The target was a putative restriction endonuclease domain-containing protein from Actinomycetota: MDGFGGSGSDYLEHERRQEEEGSSEMAVMAVESDQQWSYLLDTWRELDAPEGWRTEIEGGRIQLVPPPNMDHNVIAVLISRALTRRLPDDLGVFQTAGVQIARMEKLYIPDLLVAGMTGLPKEGPLDAAEALLAVEITSRSTARLDRTKKLWGYAHAPVPLYLLVDRFDEPGPTVTLYSEPSDGAYGQSVRVPFGKPVELPAPFDCVLETADFPLP

The starting design was a 72-residue minibinder: SVEKLLGKAELREFLYDALKAFAGYTKDEAIALLAEKYGQLTEANIRDFFDKHLQKTPDKDDPSLTLTVDPQ

Computed backbone of the complex, before any changes:
Amino acid sequence: MDGFGGSGSDYLEHERRQEEEGSSEMAVMAVESDQQWSYLLDTWRELDAPEGWRTEIEGGRIQLVPPPNMDHNVIAVLISRALTRRLPDDLGVFQTAGVQIARMEKLYIPDLLVAGMTGLPKEGPLDAAEALLAVEITSRSTARLDRTKKLWGYAHAPVPLYLLVDRFDEPGPTVTLYSEPSDGAYGQSVRVPFGKPVELPAPFDCVLETADFPLP
Amino acid sequence: SVEKLLGKAELREFLYDALKAFAGYTKDEAIALLAEKYGQLTEANIRDFFDKHLQKTPDKDDPSLTLTVDPQ
């Protein structure tokens, strides 16, 4: 049942056509889908991107995303410091760690990821369901993906907490904490403008200050 | 095609060089640089590879690259 009716409009329209043609073709379609993801994932693992660029998978394609600017980096540093001071030693704050949502054929590299320090795959990516928190800090080019497809993916994983730092939100930049994922959607969200604090629940149990986040 | 003219190891190296060149130069400049390095390829071969597999987005504010892979 899982993922069957998910965000549905992307890849699943192709599967609908094959379902009309018979039951034996459903088995072939499933095998081909697994082989496609395995091939994309192997390509992702072997691909050498230009220095500082990130590789992600969305929509059956590998997306190469340029390095962020310094304002983005400052926000990442401030969040990383706040998280690191509060976490026990068996949890880590990771930069550049990839997470996959394999049944949706998605692979993302969140700006920060909180996950356990043991049992990690050496070659990545981590299963997104193993993550505790994903943090995405928008650039102008990534904002729509972070607000829509990544939000959808993280909720389906599920990642219990998704923090979206939307530098380009209207009428001004915001921080949104999404929590309590259920049935592929977050049941709770708290959005504040830059300058206002965000409460992070357990295991962080702290207030993230945003007053020093650079404005876009 | 580039895939047929290069061996597997050379194709991997070519892909890295193509990504680096396309990230740093215009499409025409990148093609010329690659044709200079890979003597068995023509600019036409390389342009066909870019047209099929490696595109910049049409949004000028989005410098991202998209790699289309063929699982054949």

The site combined a helical stretch of the target (Tyr39, Leu40, Thr43, Glu46), the following loop (Leu47 to Trp53) and a strand (Arg61 to Leu64), with Pro66 and Ser141 nearby. The binder laid its first helix against the loop and paired its second strand with the target's strand, while its tail reached the target's Tyr39. Every structure and effect described here was computed, and none rests on a binding measurement. Each variant was made from, and compared with, the best design so far, called the incumbent.

The first swap, Leu65Ser, greatly underperformed the starting design in silico. On the binder's second strand, Leu65 had rested against the target's Trp53 and Leu64 and shared a backbone hydrogen bond with the latter. The variant could not be placed reliably on the target. Serine offers the same backbone groups, so the likely cost was the loss of a large hydrophobic side chain.

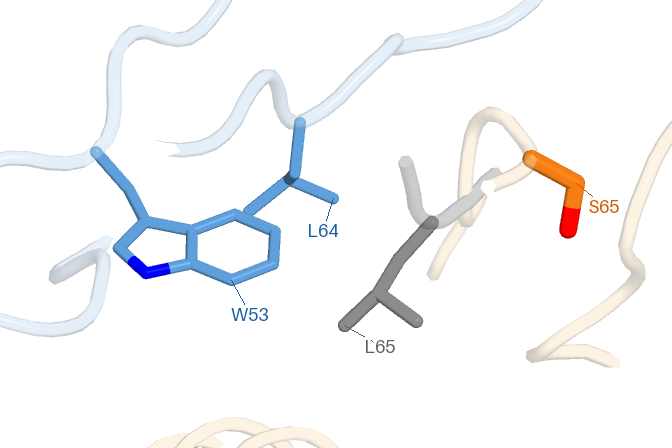
Leu65Ser is overlaid on the incumbent's pose, with the old side chain gray, the new one orange, and the target's Trp53 and Leu64 blue. In every panel, a dashed line is a polar contact in that particular model; the discussion ignores those that don't recur across predictions.

Thr66Val, one position along the strand, came out far behind in the prediction. Thr66 had touched the target's Arg61 and Gln63 and hydrogen-bonded to Gln63. Valine has a similar shape but no hydroxyl. That bond may have mattered in the starting design, although the variant's binding mode was too uncertain to confirm this.

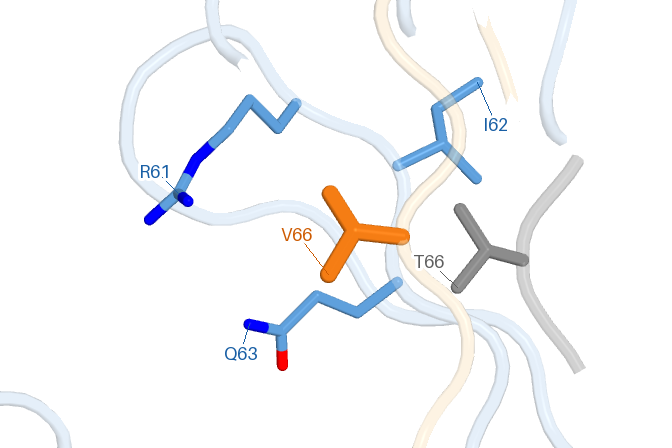
Thr66Val is shown beside the target's Arg61, Ile62 and Gln63.

In the binder's tail, Asp70Trp was computed to be highly unfavorable. Asp70 had only grazed the target's Tyr39, and no dependable arrangement emerged with tryptophan. So slight a contact did not explain so large a setback.

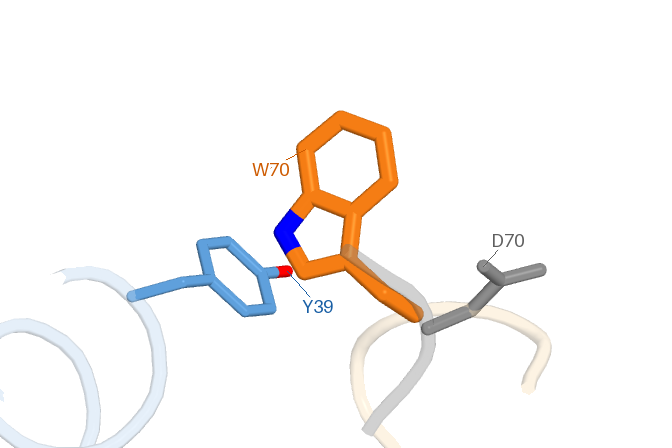
Asp70Trp is superimposed on the incumbent's pose near the target's Tyr39.

Asp62Lys was predicted to impair binding severely. Asp62, in the binder loop leading into the second strand, had leaned on the target's Ser141. Reversing the charge and lengthening the side chain may have disturbed that loop, but the modelled complex was too doubtful to show how.

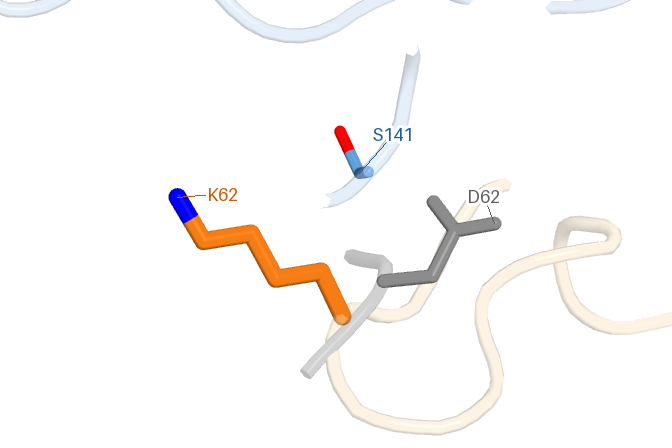
Asp62Lys appears next to the target's Ser141.

The combination of Tyr16Arg, Leu19Arg and Pro71Ala fell far behind in the prediction. On the binder's helix, Tyr16 had met the target's Asp48, and Leu19 had covered its Leu47, Pro50 and Leu64. The tail's Pro71 had lain against the target's Tyr39. The variant found no clear position. A charge in the hydrophobic patch under position 19 was a plausible cause, though the three swaps could not be separated.

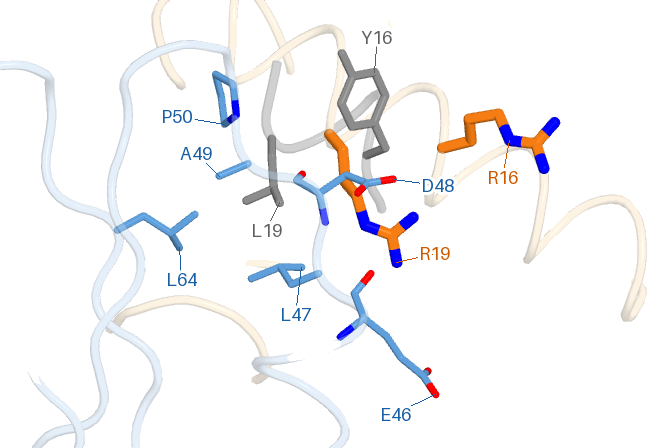
Leu19Arg and Tyr16Arg are overlaid on the incumbent's pose near the target's Leu47, Asp48, Pro50 and Leu64.

A variant carrying Arg12Tyr, Leu19Met and Val69Glu underperformed by a wide margin in silico. It gave up the salt bridge from the binder's Arg12 to the target's Glu46, made the side chain at 19 more flexible, and put a carboxylate where Val69 had touched the target's Tyr39 and Leu40. Burying a charge there would probably be costly, but without a trustworthy complex no single swap could be blamed.

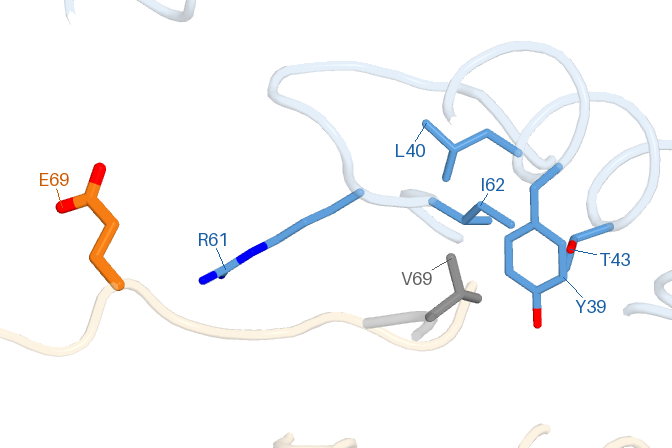
Val69Glu is set on the incumbent's pose among the target's Tyr39, Leu40, Thr43 and Ile62.

Together, Asp61Gln, Val69Phe and Asp70Tyr were computed to be strongly unfavorable. The binder's Asp61, in a loop, had made no lasting contact, while the other two positions lay by the target's Tyr39. Two new aromatic rings might have crowded the tail, although their placement remained unresolved.

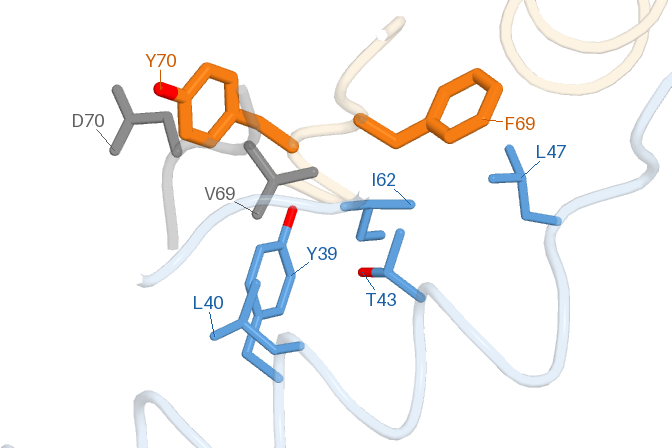
Val69Phe and Asp70Tyr are laid onto the incumbent's pose by the target's Tyr39, Leu40, Thr43 and Ile62.

Pro63Tyr, Ser64Tyr and Thr68Glu, in the loops flanking the binder's second strand, were predicted to impair binding greatly. Pro63 had sat against the target's Pro66, Ser64 had skimmed its Trp53 and Leu64 through Pro66, and Thr68 had brushed its Arg61. Glutamate could in principle pair with that arginine, but no convincing complex formed. Added bulk or the loss of proline's rigidity may have contributed.

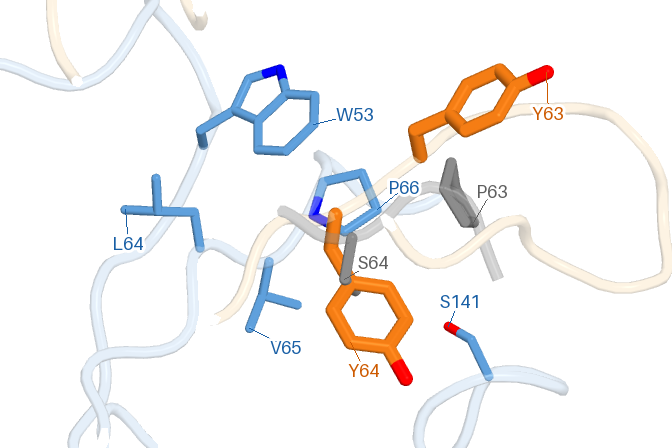
Ser64Tyr and Pro63Tyr are shown with the target's Trp53, Leu64, Val65, Pro66 and Ser141.

With Arg12Val, Leu65Thr and Val69Ala, the binder came out far behind in the prediction. All three side chains shrank, and their predecessors had contacted separate parts of the target: Glu46 for position 12, Trp53 and Leu64 for 65, and Tyr39 and Leu40 for 69. The variant's orientation was uncertain, perhaps because helix, strand and tail all lost contact surface at once.

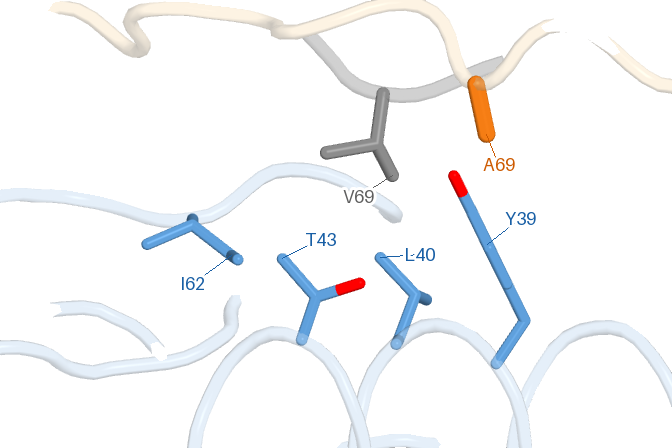
Val69Ala is superimposed on the incumbent's pose beside the target's Tyr39, Leu40, Thr43 and Ile62.

Ser64Ile far outperformed the starting design in silico. Where serine had made only glancing contacts, isoleucine settled against the target's Gln63 and Ser141. Its neighbors adjusted: the binder's Asp62 traded packing against Ser141 for a backbone hydrogen bond to it, Pro63 left the target's Pro66, and Thr66 lost its hydrogen bond to Gln63. Even polar residues offer carbon surfaces to a branched hydrophobic side chain, and the new fit apparently outweighed those losses. This variant became the incumbent.

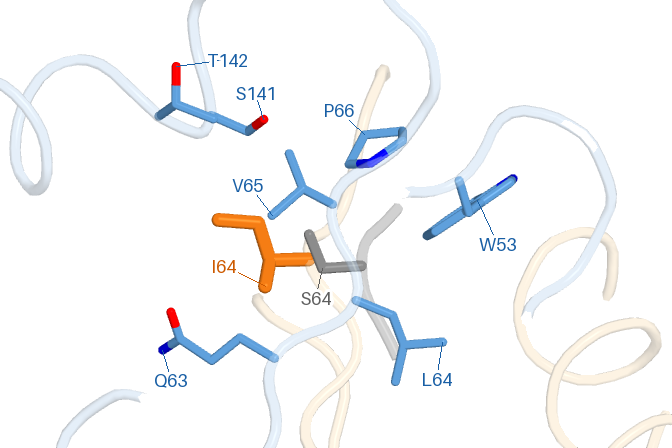
Ser64Ile is shown among the target's Trp53, Gln63, Leu64, Pro66, Ser141 and Thr142.

Leu15Phe, Leu19Phe and Asp70Phe were computed to be very unfavorable together. The two helix leucines had shared the target's Leu47, with Leu19 also reaching its Pro50 and Leu64. In this incumbent, the binder's Asp70 made a backbone hydrogen bond to the target's Tyr39. No credible placement was found for the variant. Phenylalanine is also hydrophobic, so its size and shape on the helix were possible problems, as was another aromatic ring at 70.

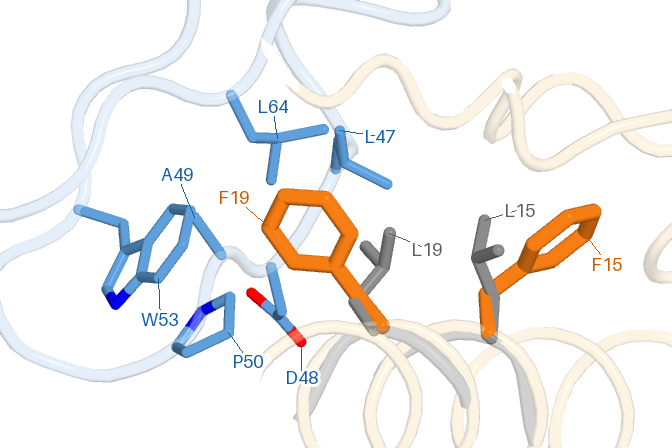
Leu19Phe and Leu15Phe are laid onto the incumbent's pose near the target's Leu47, Pro50, Trp53 and Leu64.

The trio Leu65Lys, Thr68Asn and Asp70Gly was predicted to impair binding sharply. Lysine put a charge at the position that had faced the target's Trp53 and Leu64. The binder's Thr68 had hardly reached the target's Arg61, and glycine at 70 could have loosened the backbone that bonded to its Tyr39. The complex was poorly defined, but the earlier serine result made the swap at 65 a reasonable suspect.

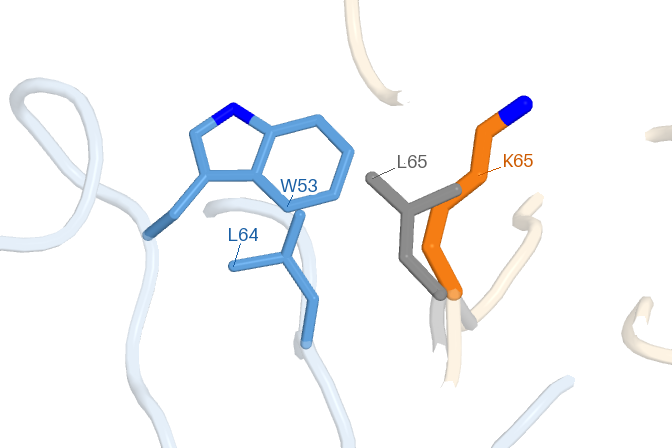
Leu65Lys appears beside the target's Trp53 and Leu64.

A variant with Tyr16Phe, Asp59Ala and Leu65His underperformed the incumbent heavily in silico. Tyr16 had stretched across the target's Asp48, Ala49 and Pro50, while the loop residue Asp59 had just skirted its Arg140 and Ser141. Histidine was another polar replacement for the leucine facing the target's Trp53 and Leu64, and again the binder lacked a reliable position. The pattern suggested a need for hydrophobicity at 65, without clearing the other two swaps.

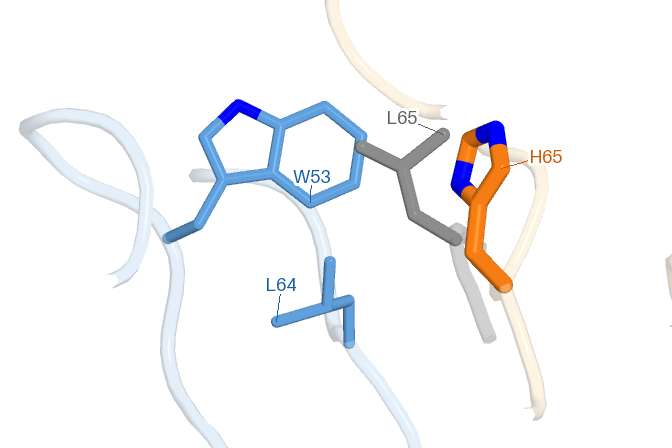
Leu65His is shown with the target's Trp53 and Leu64.

Arg12Tyr, Leu65Ile and Thr66Ile together came out ahead in the prediction. In the incumbent, Arg12 had only brushed the target's Glu46 and Asp48, so there was no longer a salt bridge to lose. The binder shifted on the target, and tyrosine lay against its Glu46 and Leu47. Ile65 preserved leucine's contacts with the target's Trp53 and Leu64, including the backbone bond, and Ile66 stayed on its Arg61.

Isoleucine's branched side chain suits strands, which may have helped. The hydrogen bond from Thr66 had also gone by then, which might explain why a nonpolar residue was acceptable here when valine had not been. Arg12Tyr had earlier appeared in a losing combination, and no swap could be credited alone. All three passed into the new incumbent.

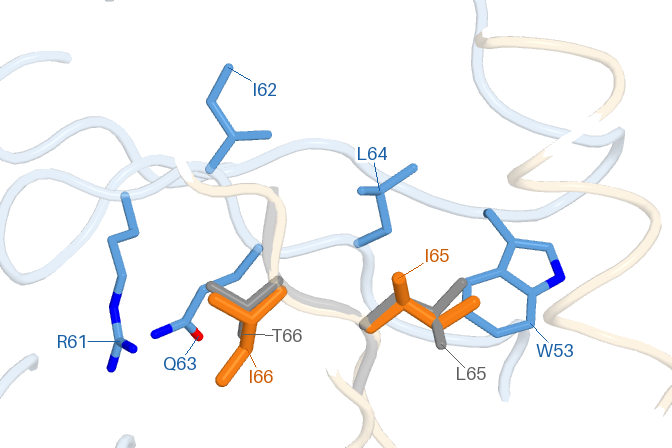
Leu65Ile and Thr66Ile are drawn alongside the target's Trp53 and Arg61 through Leu64.

The combination of Tyr16Ser, Val69Leu and Asp70Pro was predicted to improve binding. Val69 had been touching the target's Phe4 and Tyr39, whereas the longer leucine nestled among its Tyr39, Leu40, Thr43 and Ile62. Pro70 kept the backbone hydrogen bond to Tyr39 and may have stiffened the tail. On the helix, Tyr16 had rested on the target's Asp48 and Ala49. Serine stayed against Asp48 and hydrogen-bonded to its backbone, and the binder's Lys20 gained a salt bridge to the same residue, perhaps using the room tyrosine had vacated.

The binder moved again: Tyr12 exchanged the target's Leu47 for Thr43, Leu19 lost the target's Pro50, and the Ile65 side chain lost the target's Leu64. A fuller pocket and the new polar bonds plausibly outweighed this, though the swaps' shares were unknown. The variant became the incumbent with all three.

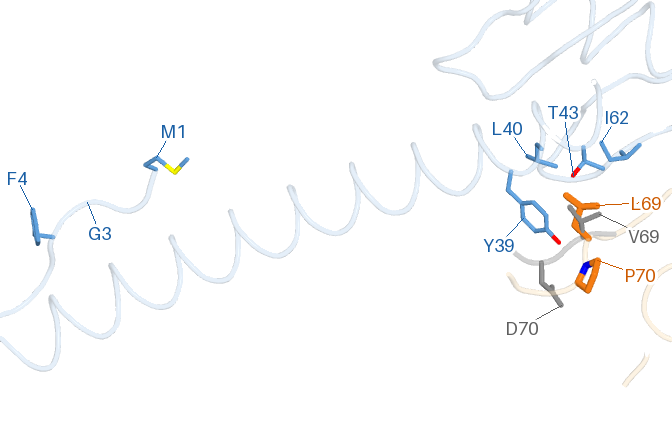
Val69Leu and Asp70Pro are shown near the target's Phe4, Tyr39, Leu40, Thr43 and Ile62.

Leu69His was computed to be strongly unfavorable. Leucine had engaged the target's Tyr39, Leu40, Thr43 and Ile62, but histidine held no persistent contact with the target at all. Its flat, polar ring probably suited this largely hydrophobic pocket poorly. As a lone swap, it pointed to position 69 as an anchor for the tail.

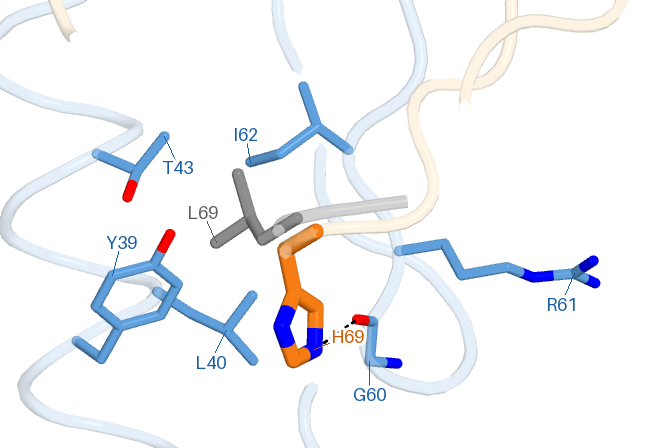
Leu69His appears with the target's Tyr39, Leu40, Thr43, Arg61 and Ile62.

On the binder's helix, Leu19Asp came out far behind in the prediction. Leu19 had covered the target's Leu47 and Leu64, and with aspartate the binding mode could no longer be established. A short, charged side chain is costly to bury against leucines and is also a poor helix former, so either effect could have been responsible.

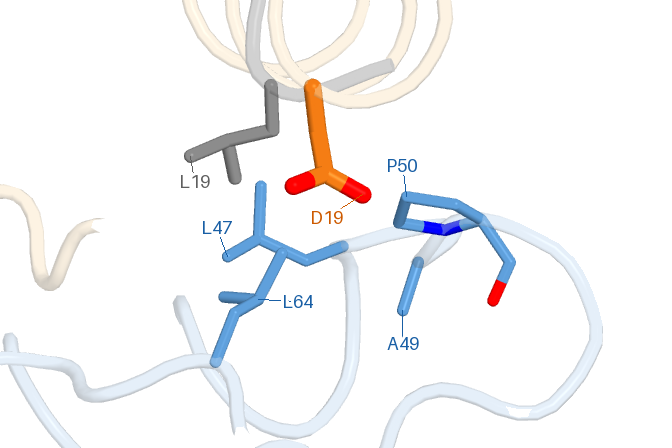
Leu19Asp is overlaid on the incumbent's pose by the target's Leu47, Ala49, Pro50 and Leu64.

Ser16Lys, Ile65Leu and Leu69Ile together greatly underperformed in silico. Lys16 touched the target's Leu47 and formed a salt bridge with its Asp48, but serine's hydrogen bond to that residue's backbone vanished, as did the bridge from the binder's Lys20. Leu65 added contact with the target's Leu64 while keeping Trp53, and Ile69 met the same pocket residues as leucine. The exchange around Asp48 or a subtler misfit at 69 may have been costly, but the contacts did not account for the size of the drop. The incumbent stayed.

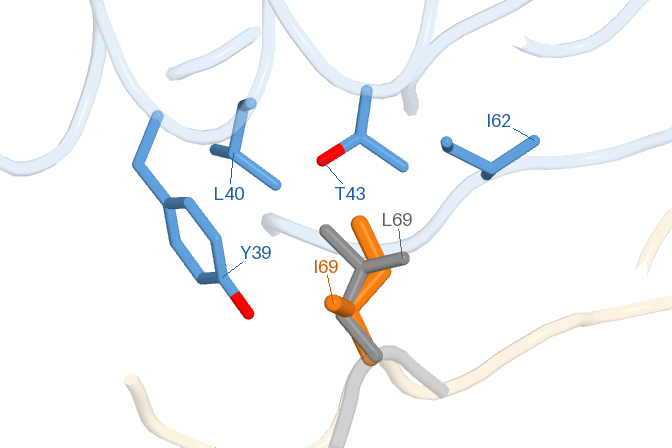
Leu69Ile is shown among the target's Tyr39, Leu40, Thr43 and Ile62.

The best design overall carried Arg12Tyr, Tyr16Ser, Ser64Ile, Leu65Ile, Thr66Ile, Val69Leu and Asp70Pro. It far outperformed the starting design in silico, and its interface was modelled with confidence. Its sequence was: SVEKLLGKAELYEFLSDALKAFAGYTKDEAIALLAEKYGQLTEANIRDFFDKHLQKTPDKDDPIIILTLPPQ

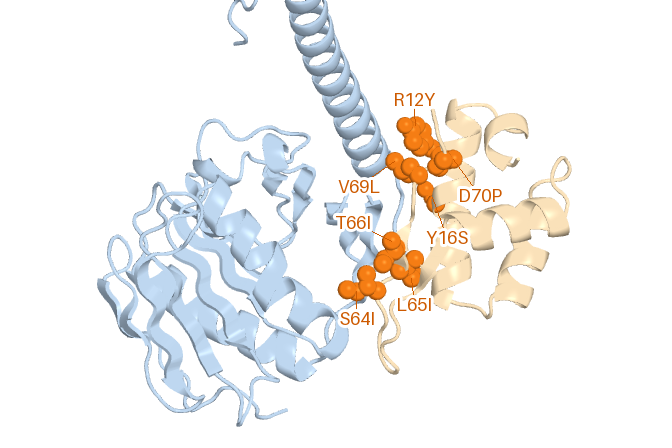
The whole final complex is shown with the target pale blue, the binder pale orange, and the side chains that differ from the start as orange spheres.

For this target, the predictions favored a paired strand flanked by aliphatic side chains. The binder's Ile65 and Leu67 made backbone bonds to the target's Leu64 and Ile62, with Ile65 also covering its Trp53 and Ile66 meeting its Arg61. Isoleucine at binder position 64, against the target's Gln63, Ser141 and Thr142, gave the only gain traceable to a single swap. At 69, the preferred design had leucine in the pocket formed by the target's Tyr39, Leu40, Thr43 and Ile62, followed by proline. On the helix, the predictions favored keeping leucines at 15 and 19 over the target's Leu47, with Tyr12 against its Thr43 and Glu46, and with Ser16 and Lys20 as polar partners for its Asp48.

The predictions argued against polar or charged residues at binder positions 19, 65 and 69, lysine at 62, and aromatic residues at 70. Aromatic rings at 15, 19, 64 and 69 also appeared only in losing variants, though mostly alongside other swaps, which made that warning less certain.